# Designing a minibinder against a PTS sugar transporter subunit

The target was PTS sugar transporter subunit IIB from Collinsella aerofaciens.

Target sequence: MAKKKVLFVCATGVATSTVVEEKVIEYCKERGIDADFDQRNVASIAQIGEDFDLIVSTCQVTSQVSTPIVNGLPILTGFGDAAVYAKIAEILTA

Starting binder, the first reference: SNNRLYSRRQRRIMLKLLKKVLKALKKFRKRRSKKNRKRAIKKYDKLLKKMKKLGVAKYFAYEQAEMLRKVVKKNKDVEIAVLGIVETIEQPNQ

All structures and binding effects here are model predictions, and experiments might show something different.

## Helices 3 and 4

The first variant, Glu63Thr + Lys76Arg + Glu87Leu, was predicted to weaken binding greatly. In the reference, Glu63 on binder helix 3 hydrogen-bonded to target Asn71, and the binder's loop residue Lys76 bonded to the backbone of target Thr77. Glu87, on binder helix 4, bonded to target Thr12 and Thr16, which a leucine side chain cannot do. Disturbing these polar contacts may have been costly, but the variant had no reliable bound structure in which to check, and it was dropped.

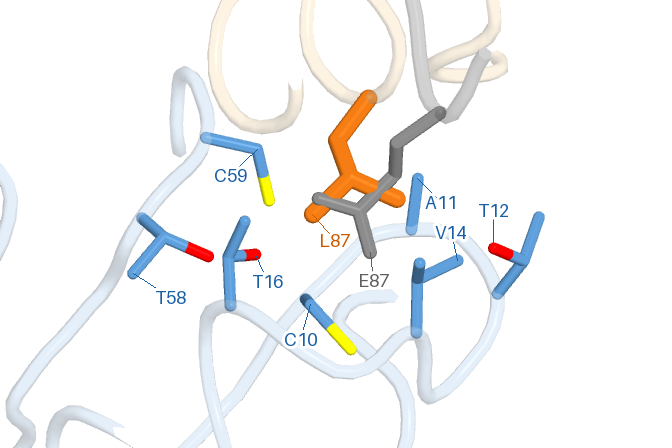
Glu87Leu near target Ala11, Thr12 and Thr16, with the old side chain gray, the new one orange and target residues blue. Throughout, dashed lines are the polar contacts of just the one model drawn; the discussion ignores those that don't recur across predictions.

Phe60Gln + Lys70Val + Ile80Phe was far less likely to bind, by the model, so the reference stood. Binder Phe60, on helix 3, had rested against target Thr58, Cys59, Gln60 and Leu73, while binder Lys70 met target Phe79 and binder Ile80 met target Leu76. Replacing a well-packed ring with a flexible amide was a plausible cause, though the model could not place the variant with confidence.

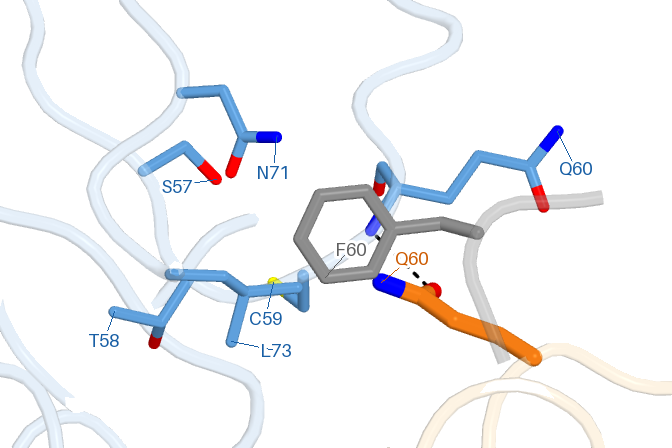
Binder Phe60Gln among target Thr58, Cys59, Gln60 and Leu73.

With Phe60Trp + Lys70Glu, predicted binding weakened, and neither change was kept. Tryptophan offered a larger aromatic face to the same target patch, and glutamate reversed the charge beside target Phe79. Lysine's long hydrocarbon stem may suit that ring better than a shorter acidic side chain does, but the docking was uncertain and the two effects could not be separated.

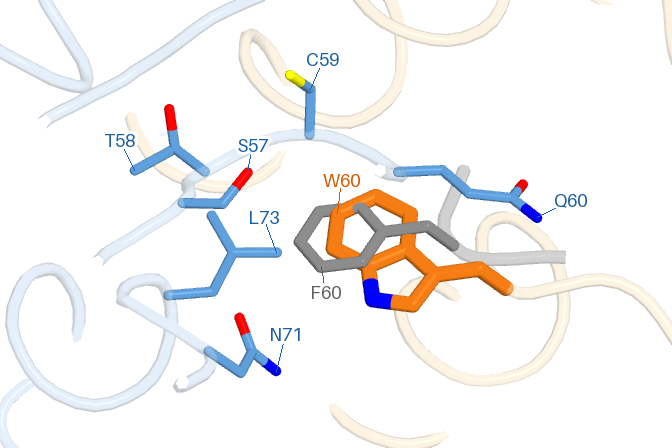
Phe60Trp beside target Ser57 through Gln60, Asn71 and Leu73.

## The N-terminal loop and the patch around target Leu73

Arg4Pro alone was predicted to strengthen binding, and it became the reference. Position 4 lay in the binder's N-terminal loop, and neither residue made lasting contact with the target. Proline might have stiffened the loop, or losing a positive charge might have helped, but the contacts did not explain the gain.

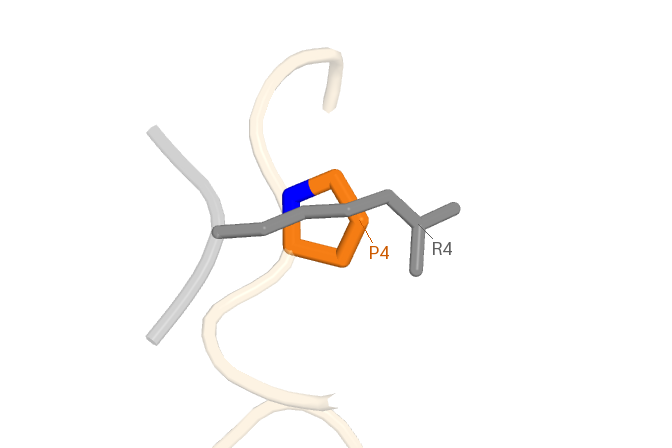
Arg4Pro, with no target residue near enough to be drawn.

Next, Phe60Trp + Thr88Asp sharply lowered the modelled chance of binding and was set aside. It enlarged the ring facing target Thr58 through Gln60 and added a negative charge on binder helix 4, where Thr88 had had no regular target partner. No dependable complex emerged, leaving the cause open.

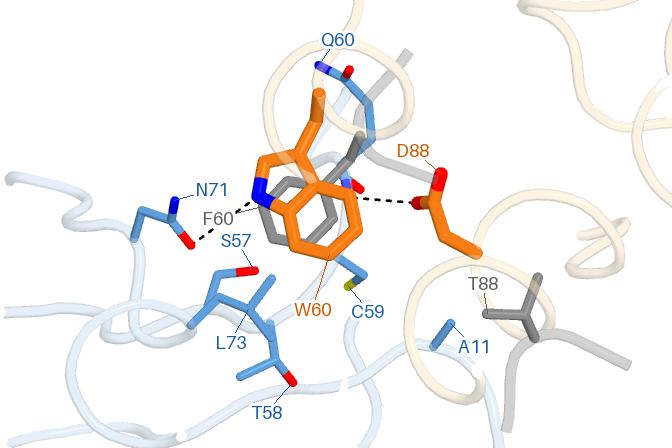
Phe60Trp + Thr88Asp with target Ala11, Thr58, Cys59, Gln60 and Leu73.

Phe28Trp + Gln64Asn + Gly84Ala was predicted to bind much more weakly than the reference, which stayed. Binder Phe28, on helix 1, had made no consistent target contact, whereas binder Gln64 had leaned on target Leu73 and binder Gly84 had grazed target Thr16. The changes could have disturbed either the interface or the binder's own packing, and the uncertain structure could not tell these apart.

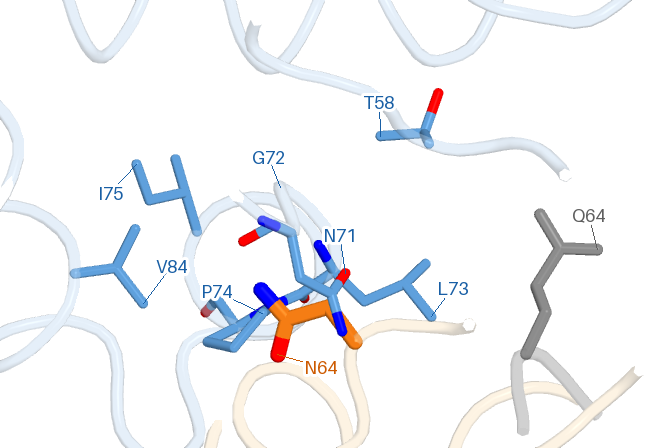
Gln64Asn, overlaid on the reference pose, near target Asn71, Leu73 and Pro74.

The model rated Gln64Lys + Lys70Arg far less likely to bind, and it too was discarded. Arginine preserved the positive charge beside target Phe79, while lysine introduced one beside hydrophobic target Leu73. Partly burying that new charge could have been expensive, although there was no trustworthy pose to confirm it.

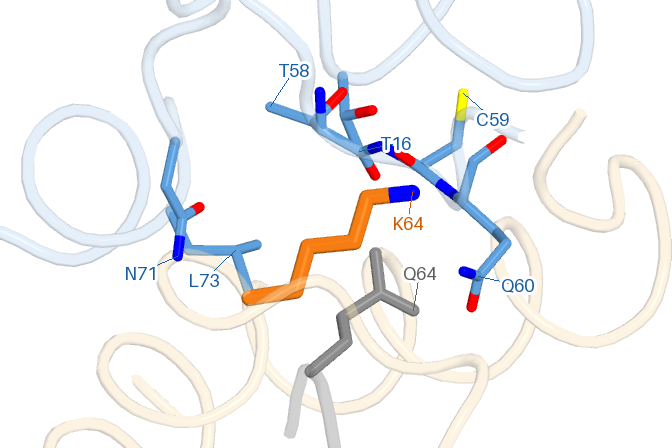
Gln64Lys, overlaid on the reference pose, with target Thr58, Asn71 and Leu73.

For Gln64Gly + Lys76Trp + Gly84Gln, the prediction was a large loss of binding, leaving the Arg4Pro design as the reference. Glycine removed the side chain that had met target Leu73, and it also tends to loosen helices. Tryptophan added bulk beside target Phe79, as did glutamine beside target Thr16. Any of these might have been why the model found no clear way to dock the binder.

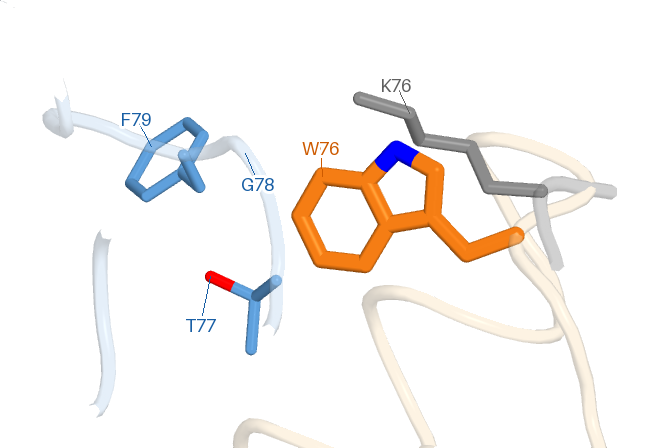
Lys76Trp next to target Thr77, Gly78 and Phe79.

Phe60Trp + Gln64Asn + Val71Ala was more likely to bind, by the model, and all three changes were carried forward. Binder Trp60 covered the same target residues as phenylalanine, though without the backbone hydrogen bond to target Gln60. Binder Asn64 stayed against target Leu73 and gained a hydrogen bond to target Asn71, as binder Glu63 lost its own. The smaller Ala71 kept target Phe79 but let go of target Thr77.

Contacts shifted elsewhere too. Binder Glu63 and Met67 left target Leu73, while binder Val78 reached target Thr77, binder Ala81 met target Leu76, and binder Thr88 bonded to the backbone of target Gln60. Both Phe60Trp and Gln64Asn had appeared in losing variants, so their effects may have depended on their companions. Perhaps trimming position 71 let the helices settle differently, but no variant isolated that change.

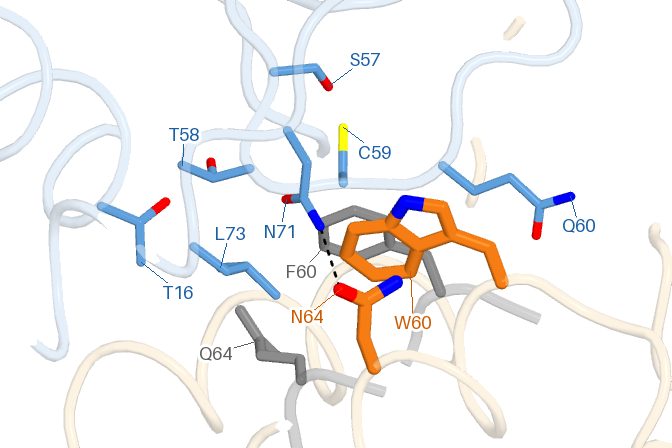
Phe60Trp + Gln64Asn facing target Thr58, Cys59, Gln60, Asn71 and Leu73.

## Helix 4, its flanking loops and target Asn71

Ala81Ile + Gln91Lys + Asn93Gln was predicted to weaken binding severely and was not kept. Binder Ala81 had sat against target Leu76, where a branched isoleucine may have lacked room. In the binder's C-terminal tail, Gln91 had only brushed target Ala11 and Thr12, and Asn93 had had no stable partner. Crowding at position 81 was a reasonable guess, unverified because the variant's placement was unreliable.

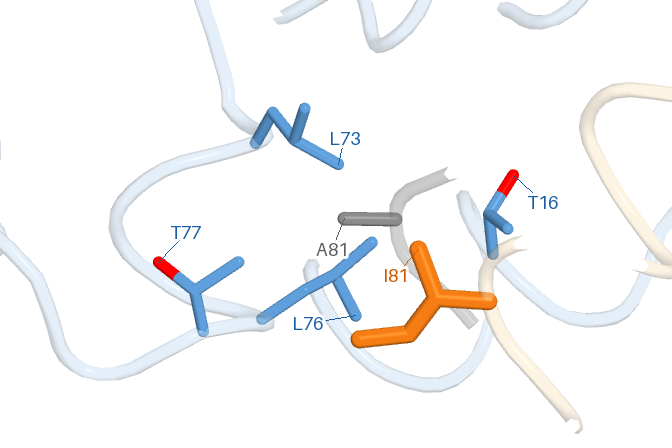
Ala81Ile near target Thr16, Leu73, Leu76 and Thr77.

Modelled binding also fell steeply with Lys74Glu + Val78Lys + Gln94Lys, so the reference held. Binder Glu74 still lay against target Phe79, but Lys78 gave up valine's contact with target Thr77 and only skimmed target Leu76. At the binder's tip, Gln94 had touched target Val42, Val61 and Thr62 and hydrogen-bonded to target Gln60 and Thr62; lysine retained none of this. Binder Trp60 also shifted from target Thr58 and Leu73 toward Ser57 and Asn71, and binder Ala81 lost target Leu76. The cost was probably spread over several sites.

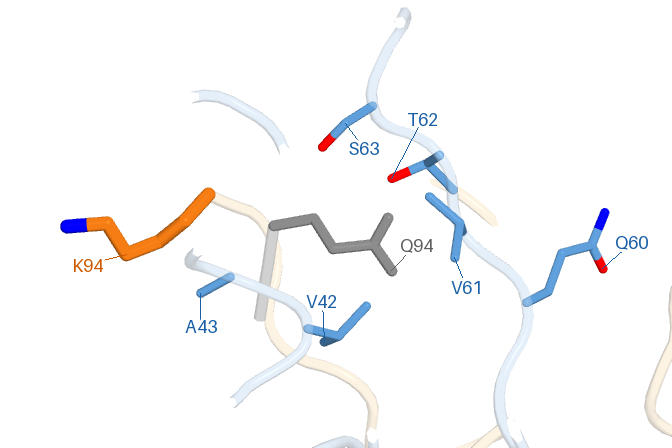
Gln94Lys with target Val42, Gln60, Val61 and Thr62.

Leu5Gln + Glu87Asp + Asn93Thr left predicted binding essentially unchanged and was not adopted. Binder Glu87 had bonded to the backbone of target Gly13, whereas the shorter aspartate bonded to target Ala11 and Thr12. Binder Gln5 and Thr93 made no persistent contacts. Binder Asn3 and Gln91 gained contacts with target Thr62 and Gln60 respectively, but binder Gln94 lost part of its hold, so gains and losses may have cancelled.

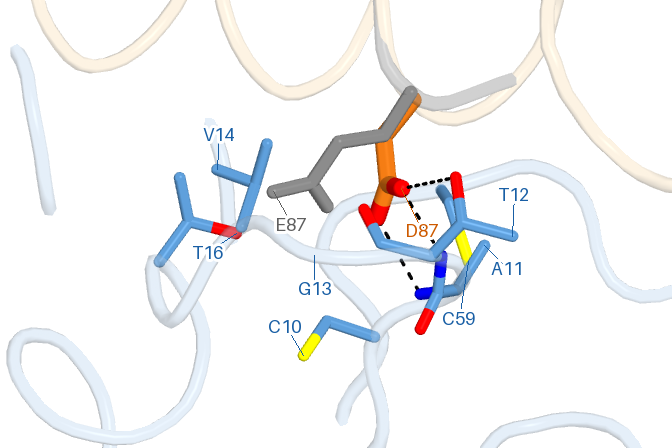
Glu87Asp beside target Ala11, Thr12, Gly13 and Thr16.

By the model, Leu68Phe + Thr88Ile made binding much less likely, and the pair was dropped. Isoleucine lacks the hydroxyl with which binder Thr88 had bonded to the backbone of target Gln60. Phenylalanine added bulk on helix 3, where binder Leu68 had only just reached target Thr77. Either could have mattered, and no convincing complex was available to decide.

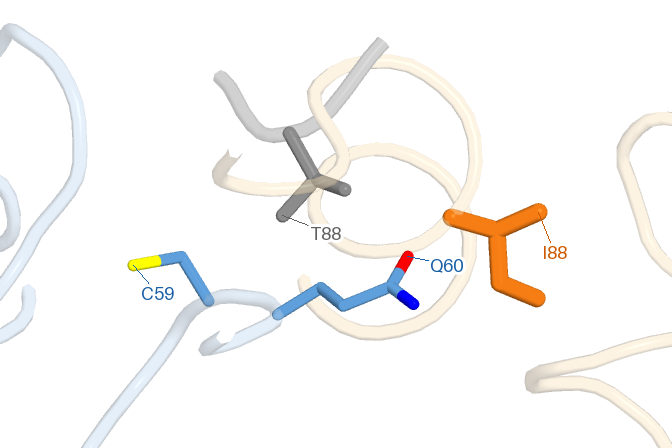
Thr88Ile, overlaid on the reference pose, beside target Cys59 and Gln60.

Asn64Glu + Lys76His + Gln91Asn brought a large predicted weakening and left the reference in place. Binder Lys76 and Gln91 had made only glancing contacts, whereas Asn64 had bonded to target Asn71 and rested on target Leu73. That made position 64 the likeliest culprit, since glutamate is longer, charged and unable to donate a hydrogen bond. The new contacts could not be modelled reliably.

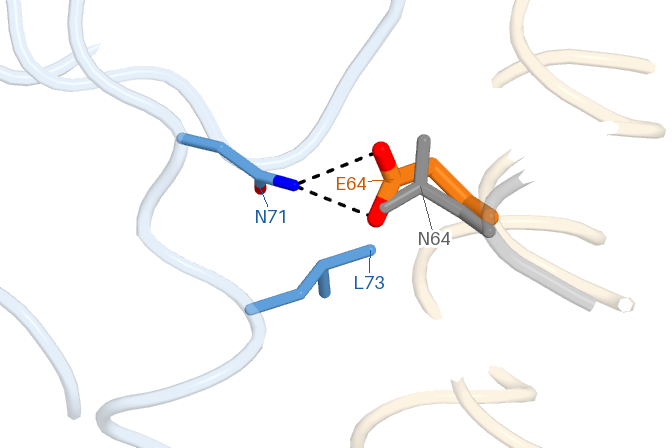
Asn64Glu with target Asn71 and Leu73.

## The surfaces around target Phe79 and Thr16

Ile41Leu + Lys74Ala + Gly84Ala was predicted to strengthen binding and became the reference. Binder Gly84 had only grazed the target, but alanine's methyl group settled against target Thr16 and Thr58. Binder Ala74 kept the contact with target Phe79, which binder Lys76 now also engaged, while position 41, on helix 2, stayed out of the interface. Binder Thr88 gained target Cys59, and binder Gln94 lost target Val61. Alanine may have filled a small gap and steadied helix 4, though the credit belonged to the set.

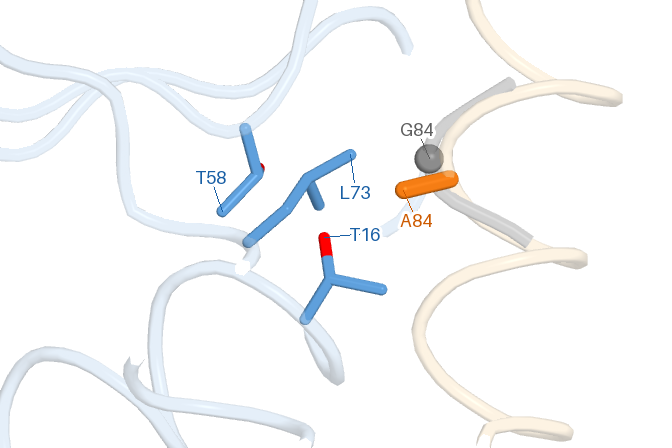
Gly84Ala facing target Thr16, Thr58 and Leu73.

On its own, Val78Phe made the design far less likely to bind in the model, so valine was retained. The ring on this binder loop kept target Thr77 and added target Phe79, and binder Trp60, Ala81 and Glu87 picked up contacts too. However, binder Ala84 lost both target Thr16 and Thr58. The bulkier residue may have levered helix 4 out of position, a reminder that added contacts need not improve the fit.

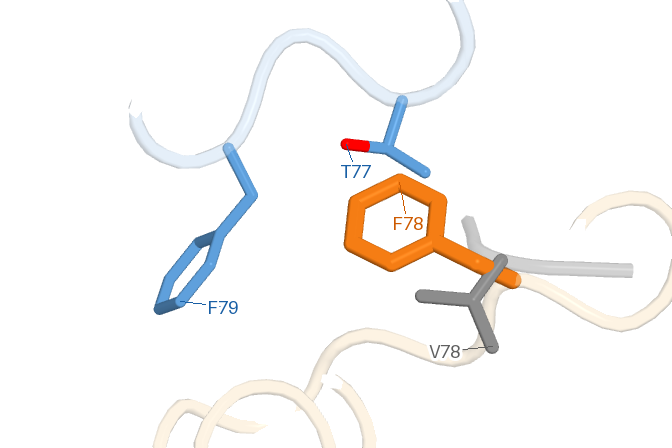
Val78Phe alongside target Thr77 and Phe79.

## The target loop from Thr58 to Gln60

With Ile80Leu + Thr88Asp, predicted binding strengthened, and both changes entered the reference. Binder Ile80 had rested on target Leu76, whereas leucine only brushed that residue and target Thr16. Binder Asp88 preserved threonine's contact with target Cys59 and its hydrogen bond to the backbone of target Gln60, while binder Ala84 lost target Thr58.

These contacts did not account for the improvement. Removing two beta-branched residues may have eased helix 4, or aspartate may have accepted the hydrogen bond better. Thr88Asp had earlier been part of a losing variant, made when position 88 was not yet engaged with the target.

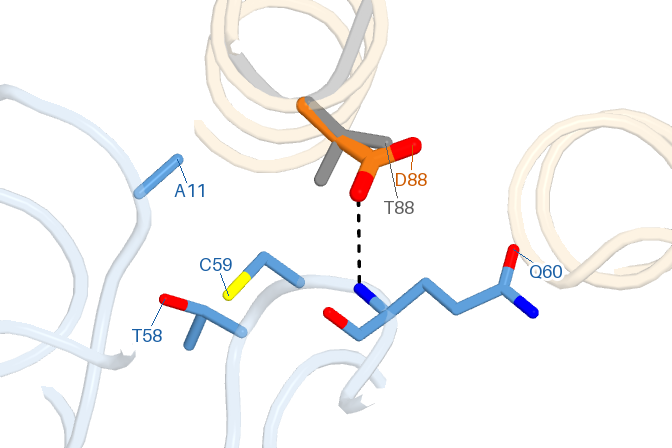
Thr88Asp near target Ala11, Thr58, Cys59 and Gln60.

Trp60Tyr was predicted to weaken binding greatly, and tryptophan stayed. Both residues lay against target Thr58, Cys59 and Gln60 and made a backbone hydrogen bond to the last of these. Tyrosine added a bond to the backbone of target Asn71 but lost target Leu73. Elsewhere, binder Leu68 reached that leucine, and binder Val78 came off target Thr77. Broad hydrophobic coverage at position 60 seemed to be worth more than the extra hydrogen bond.

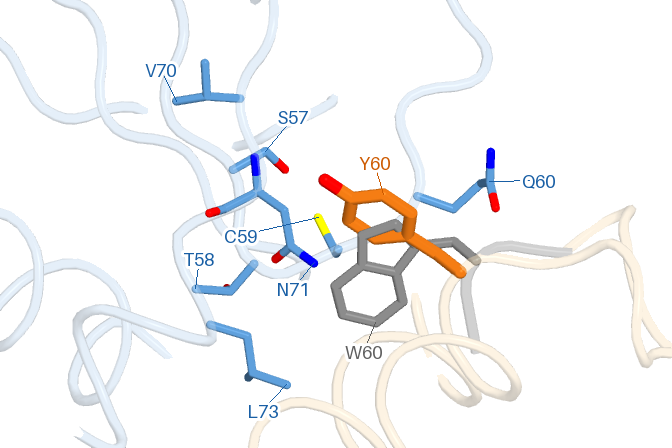
Trp60Tyr among target Thr58, Cys59, Gln60, Asn71 and Leu73.

## The whole interface

The best design carried Arg4Pro + Ile41Leu + Phe60Trp + Gln64Asn + Val71Ala + Lys74Ala + Ile80Leu + Gly84Ala + Thr88Asp. By the model, it was far more likely to bind than the starting design, and its interface was predicted with confidence.

Final binder sequence: SNNPLYSRRQRRIMLKLLKKVLKALKKFRKRRSKKNRKRALKKYDKLLKKMKKLGVAKYWAYENAEMLRKAVKANKDVELAVLAIVEDIEQPNQ

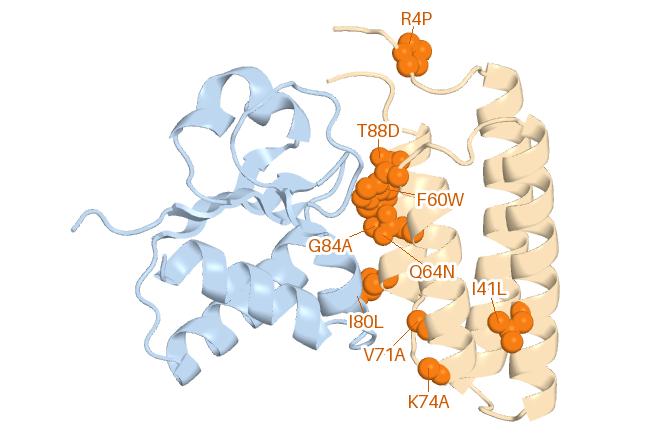
The final complex, with the target pale blue, the binder pale orange and side chains that differ from the start as orange spheres.

The predictions favored a large hydrophobic ring at binder position 60, spanning target Thr58 through Gln60 and Leu73, with tryptophan well ahead of tyrosine. Beside it, they favored a neutral amide at position 64, where asparagine bonded to target Asn71 while touching Leu73. Around target Phe79, the preferred arrangement combined binder Ala71 and Ala74 with the long side chains of Lys70 and Lys76. Compact nonpolar residues lined the neighboring surface: binder Val78 against target Thr77, Ala81 against target Leu73 and Leu76, and Ala84 against target Thr16.

The target loop around Gln60 and Thr62 was best served by hydrogen-bonding partners, namely aspartate or threonine at binder position 88 and glutamine at 94. Away from the interface, proline was favored at binder position 4.

The clearest things to avoid, according to the predictions, were tyrosine at binder position 60 and phenylalanine at 78, each tested alone. Variants with charge at 64, bulky residues at 81 or 84, isoleucine at 88 or lysine at 94 were also disfavored, though those warnings are less certain because each change came with others.